Shaping a minibinder against a ribosomal protein domain

The target is a ribosomal protein eL8/eL30/eS12/Gadd45 domain-containing protein from Petrosaviidae, possibly just one domain of it: MVVSKKTKKTQESINNRLALVMKSGKYTLGYKTVLRSLRGSKSKLIIISNNCPPLRKSEIEYYAMLSKVGVHHFNGNNVDLGTACGKYFRVCCLSIIDPGDSDIIKSIPGDQ

The starting binder has 70 residues, forming an N-terminal loop and three helices: NNSLANLSPAERRRIRRVLRRLMRYFLRGDKAKMKRIFREEKASSEEEMEKADKFVDRLIKRWEEEQQQQ

The site centres on a target helix running through Leu55, Ser58, Glu59, Glu61, Tyr62, Tyr63 and Met65, with Arg39 on another helix and His73 on a strand. Each design makes swaps in the best binder so far, the incumbent, and is compared with it. All structures and outcomes here are computed, and none is confirmed by experiment.

What happens with L7T/I15K, in the binder's loop and first helix?

Prediction: binding becomes far weaker, and the model cannot place the binder reliably. Binder Leu7 rests on target Tyr63 and Ile15 on Tyr62. A smaller polar group and a charged one probably cover these rings poorly, though either swap could be responsible.

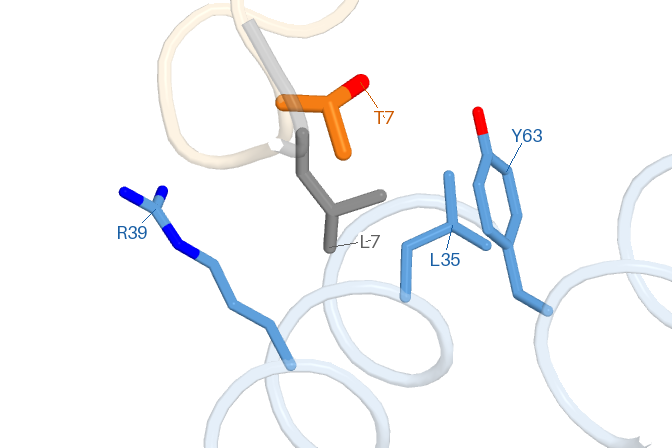
L7T near target Leu35, Arg39 and Tyr63, with the binders superimposed, the old side chain gray, the new one orange and target residues blue. Here and below, any dashes link polar atoms that lie close in one sampled model; the text follows the consensus of the predictions, so the two can differ.

How does the loop respond to L4P/L7M?

Prediction: affinity rises, and this design becomes the incumbent. Binder Leu4 lies against target Leu38, Arg39, Tyr63 and Leu66, whereas proline merely grazes Arg39. Met7, however, keeps Tyr63 and adds Arg39. Binder Asn6 gains a backbone hydrogen bond to Tyr63, and Arg12 a salt bridge to target Glu59. A stiffer proline and a flexible methionine may together reseat the loop.

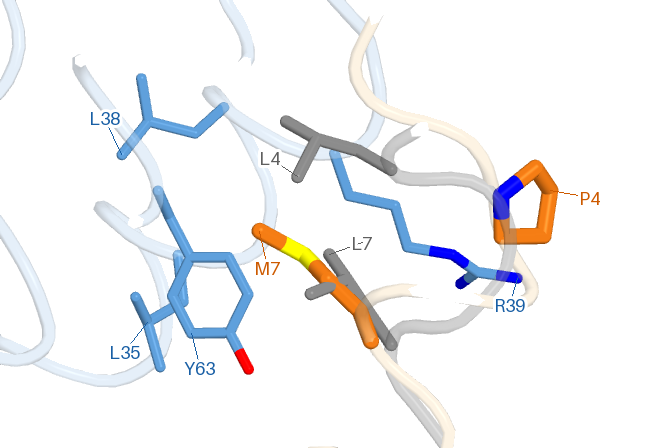
L4P/L7M near target Leu38, Arg39 and Tyr63, with the binders superimposed.

What does F55R/L59N do in the third helix?

Prediction: affinity falls steeply, with no dependable binding arrangement. In the incumbent, Phe55 spans target Glu61, Tyr62 and Met65, and Leu59 touches Ser58. Arginine could in principle pair with Glu61, but the two swaps remove a nonpolar patch that probably matters more.

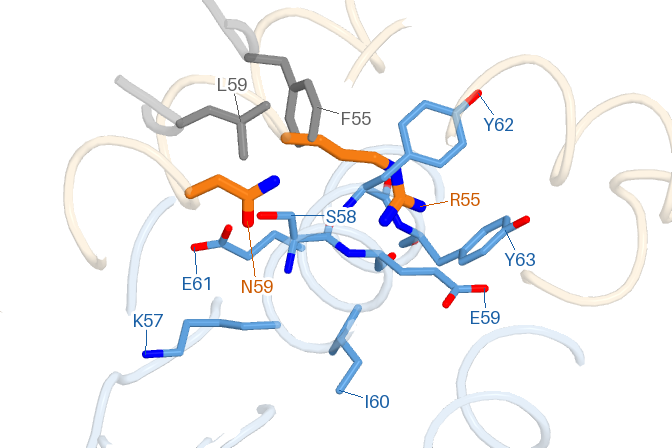
F55R/L59N near target Ser58, Glu61 and Tyr62, with the binders superimposed.

How does N2D/I15F fare?

Prediction: it binds much more weakly. Binder Asn2 hydrogen-bonds to target Ser67 and the Leu38 backbone, while aspartate only brushes Leu66. Phe15 keeps Tyr62 and adds target Glu59, yet the bonds recently gained by binder Asn6 and Arg12 disappear. The cost may lie in the lost hydrogen bonds, the bulkier ring, or both.

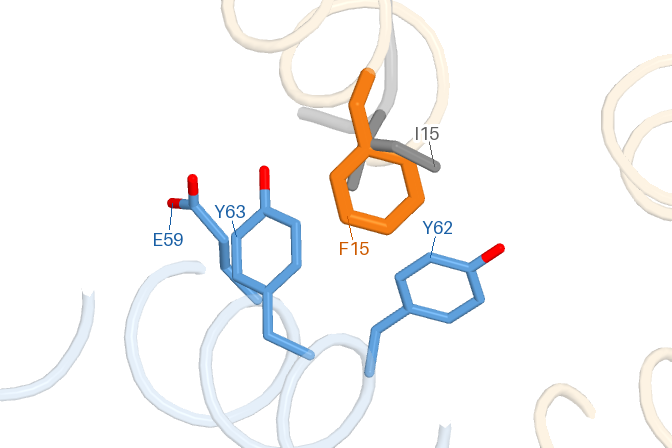
I15F beside target Glu59, Tyr62 and Tyr63.

What follows from R12N/F55L?

Prediction: binding weakens sharply, and the complex has no trustworthy geometry. Asparagine lacks the charge for binder Arg12's salt bridge to target Glu59. Leucine stays hydrophobic but lacks the broad face that Phe55 lays across target Glu61, Tyr62 and Met65. The two effects cannot be separated here.

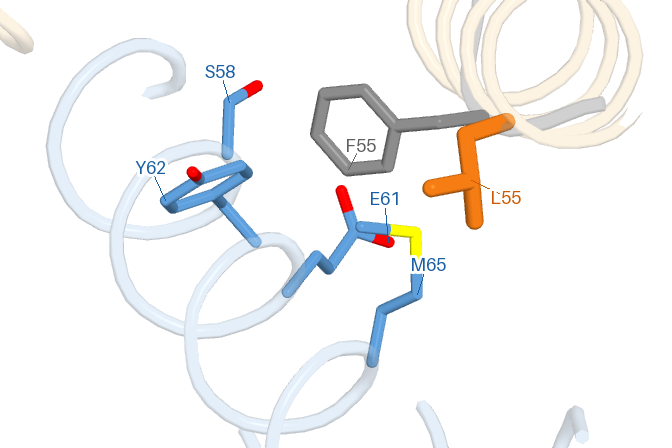
F55L near target Glu61, Tyr62 and Met65, with the binders superimposed.

Both swaps in I15L/K42M face target Tyr62, so what do they do?

Prediction: the design binds more tightly and takes over as incumbent. Where Ile15 touches Tyr62, leucine also reaches target Glu59 and Tyr63. Met42, in the second helix, keeps lysine's contact with Tyr62 without its charge. Binder Arg12 now meets Tyr63, and Met23 meets target Leu55. A snugger nonpolar cover over the tyrosines plausibly explains the pair's gain.

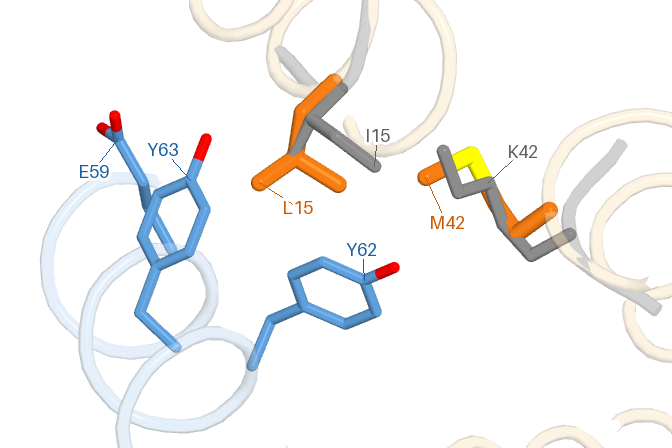
I15L/K42M beside target Glu59, Tyr62 and Tyr63.

What about K51L/Q67A, near opposite ends of the third helix?

Prediction: affinity rises, so both swaps are carried forward. Binder Lys51 hardly reaches target Met65, but leucine settles against it, a natural match of nonpolar side chains. Position 67 makes no lasting contact either way, though alanine could steady the helix. Binder Arg58 also joins Met65 and Ser3 hydrogen-bonds to target Ser41, while Arg12 picks up target Arg39 and Met7 lets go of it.

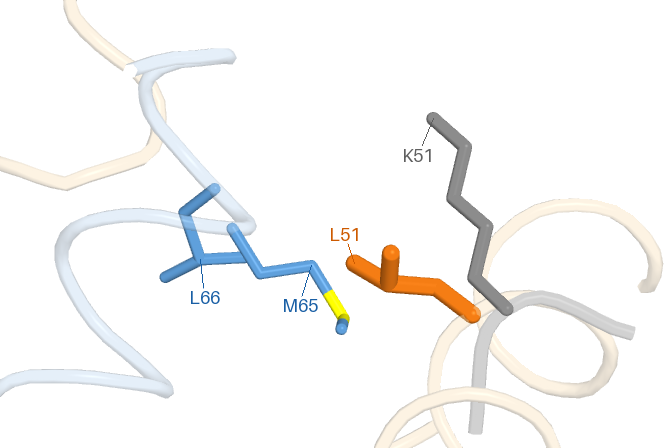
K51L beside target Met65 and Leu66.

Neither residue changed in E41F/E48A steadily touches the target, so what is the effect?

Prediction: binding is weaker. Binder Phe41 makes a new contact with target Tyr62, and Ala48 makes none. Binder Ser3 loses its hydrogen bond, and Met7 replaces Arg12 against target Arg39. These contacts do not clearly explain the decline, but they show that an added aromatic contact is no guarantee.

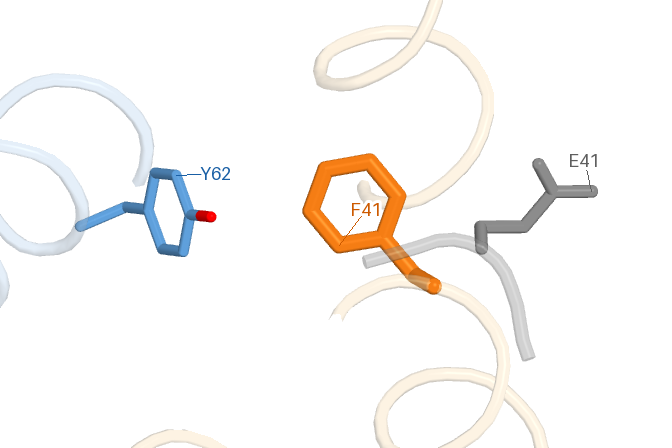
E41F beside target Tyr62.

How does the third helix respond to R62E/E66P?

Prediction: affinity drops a long way, and the binder shifts position. Binder Arg62 forms a salt bridge with target Glu61 and a hydrogen bond with His73, whereas glutamate sets negative charge beside negative charge. Pro66 gives up the salt bridge to target Lys57 and may distort the helix. Both swaps plausibly contribute.

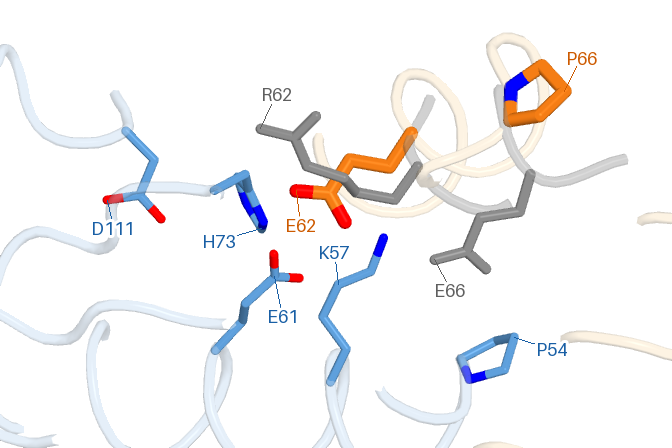
R62E/E66P near target Lys57, Glu61 and His73.

Where does M23Q/F55M lead?

Prediction: it binds more weakly. Binder Met23 leans on target Leu55, and the polar glutamine does not hold that contact. Met55 still touches target Glu61, Tyr62 and Met65, but a flexible chain may fill the space less well than a flat ring.

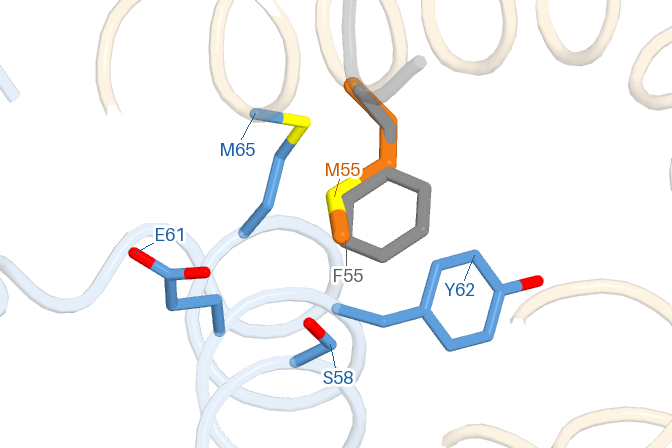
F55M beside target Glu61, Tyr62 and Met65.

What happens when L15Q/L51Q turns two leucines into glutamines?

Prediction: binding is far weaker, and no reliable complex emerges. Binder Leu15 covers target Tyr62 and Tyr63, and Leu51 covers Met65. Glutamine is similar in size, but its amide needs hydrogen-bond partners, so polarity is the likely problem at one or both positions.

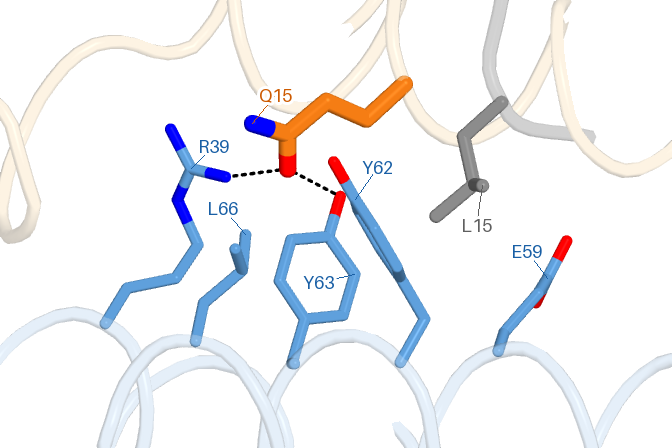
L15Q near target Glu59, Tyr62 and Tyr63.

How does L19K/L59F play out around target Ser58?

Prediction: affinity falls heavily, leaving the binder's placement uncertain. Binder Leu19 sits against target Ser58 and Glu59, and Leu59 against Ser58. Lysine might seem a partner for Glu59, but here it may bury a charge, while phenylalanine may crowd the small serine.

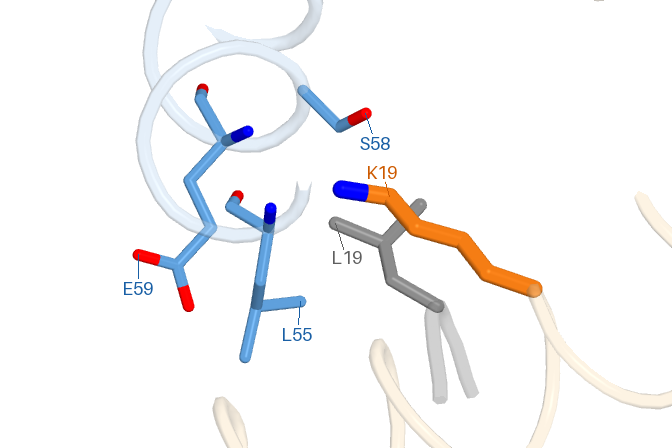
L19K near target Leu55, Ser58 and Glu59.

What comes of replacing two aromatics in F38M/W63L?

Prediction: affinity is about the same, and the incumbent stays. Binder Met38 preserves phenylalanine's contact with target Tyr62. Leu63 loses tryptophan's contact with target Leu55 and its hydrogen bond to Ser58, while binder Ala5 gains target Tyr63 and Leu66. Either Trp63 contributes little or other changes offset its loss. The Ser3 hydrogen bond vanishes here too, so that loss alone is a poor explanation for declines in other designs.

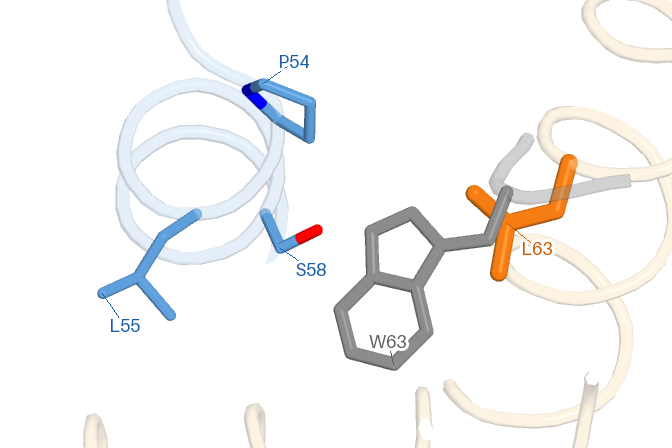
W63L near target Pro54, Leu55 and Ser58.

And what does F38L/R58E do?

Prediction: the design binds far more weakly. Binder Leu38 scarcely reaches target Tyr62, which both phenylalanine and methionine contact. Glu58 loses arginine's contact with target Met65, and binder Leu59 leaves target Ser58. Shorter reach may matter at both swapped positions, as may the reversed charge.

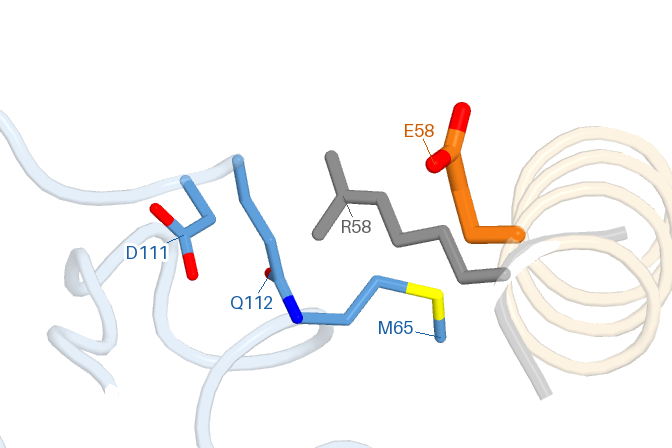
R58E near target Met65, Asp111 and Gln112.

What is the effect of L51M/F55H, around target Met65?

Prediction: there is a large fall in affinity. Binder Met51 keeps Met65 and adds target Leu66, and His55 touches the same residues as phenylalanine, so the contacts alone do not explain it. Histidine's smaller, more polar ring may be costly to bury, although methionine could share the blame.

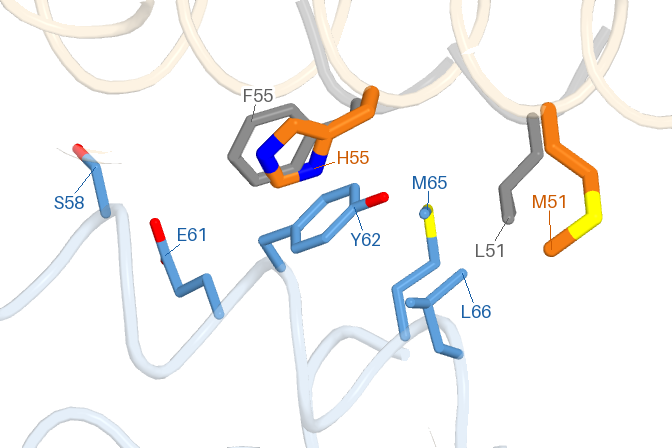
L51M/F55H beside target Glu61, Tyr62, Met65 and Leu66.

Back in the loop, how does N1A/M7F fare?

Prediction: affinity falls. Binder Asn1 hydrogen-bonds to the backbone of target Arg39, whereas alanine just skims Leu66. Phe7 keeps target Tyr63 and adds Leu38 and Arg39, and binder Asn2 gains hydrogen bonds, but Ser3 and Arg12 lose contacts. The loop seems to trade one set of interactions for another, with no clear cause for the net loss.

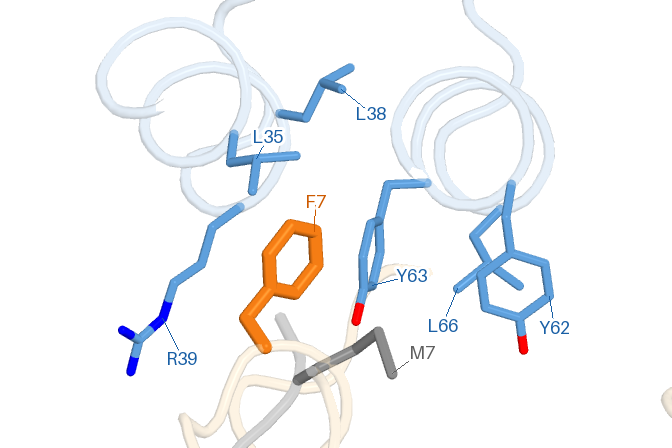
M7F beside target Leu38, Arg39 and Tyr63.

What if K54F/F55L moves the phenylalanine one place along the helix?

Prediction: binding is much weaker, with no credible docked structure. Binder Lys54 touches only target Met65, while Phe55 also covers Glu61 and Tyr62. One step turns a side chain about 100 degrees around a helix, so Phe54 probably cannot stand in. Both designs containing F55L fare this way, which casts suspicion on that swap without isolating it.

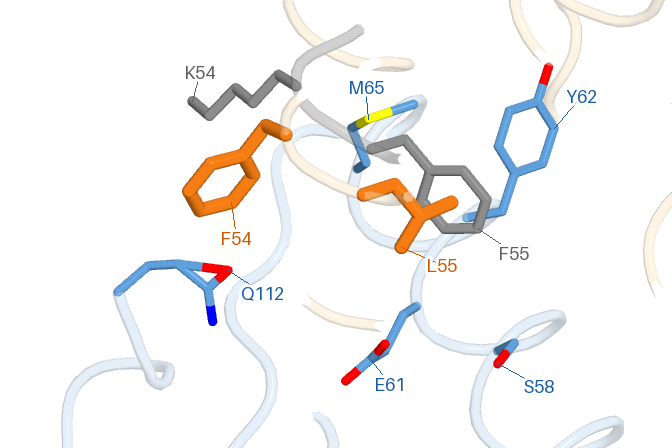
K54F/F55L near target Glu61, Tyr62 and Met65, with the binders superimposed.

What does changing two arginines in R12T/R58K bring?

Prediction: affinity falls sharply. Binder Arg12 lies against target Arg39 and Tyr63, despite sharing Arg39's positive charge. Threonine removes that repulsion and hydrogen-bonds to Tyr63, but gives up the packing. Lys58 keeps the charge yet only grazes target Met65 and Gln112. Arginine's length and flat tip may matter more than its charge at these positions.

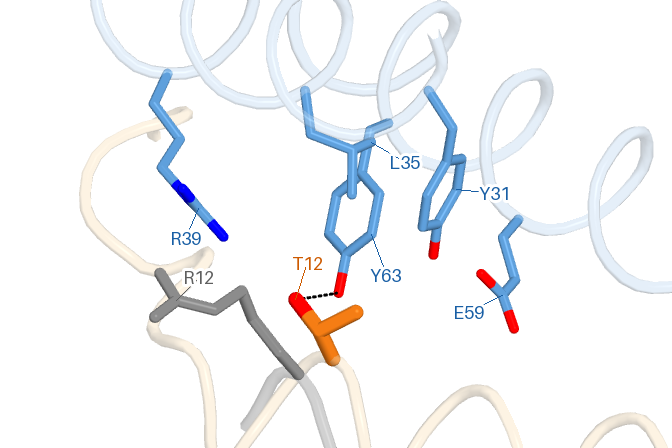
R12T near target Arg39, Glu59 and Tyr63.

The best design overall carries L4P/L7M/I15L/K42M/K51L/Q67A. It is predicted to bind far more tightly than the starting binder, with a confidently modelled interface: NNSPANMSPAERRRLRRVLRRLMRYFLRGDKAKMKRIFREEMASSEEEMELADKFVDRLIKRWEEEAQQQ

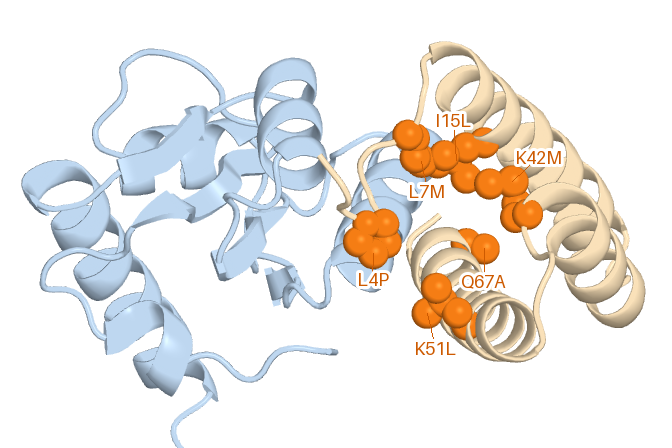
The whole final complex, with the target pale blue, the binder pale orange and side chains that differ from the start as orange spheres.

What does this target want from a binder? The predictions favor nonpolar cover over target Tyr62, Tyr63 and Met65. On the binder, that means phenylalanine at 55, leucine at 15 and 51, methionine at 7 and 42, and phenylalanine or perhaps methionine at 38. Binder Leu19 and Leu59 extend the patch over target Ser58, and Met23 reaches Leu55.

Around this patch, the predictions favor keeping the salt bridges from binder Arg16, Arg62 and Glu66 to target Glu59, Glu61 and Lys57, respectively, although Arg16 is never swapped. They also favor the long arginines at binder positions 12 and 58, while Trp63 appears more negotiable.

They disfavor polar or charged side chains at binder positions 15, 19 and 55, negative charge facing target Glu61, and proline late in the third helix. Every design that replaces Phe55 is predicted to bind more weakly, as is every design that introduces a phenylalanine elsewhere. Because the swaps come in pairs, each single-position preference remains an inference.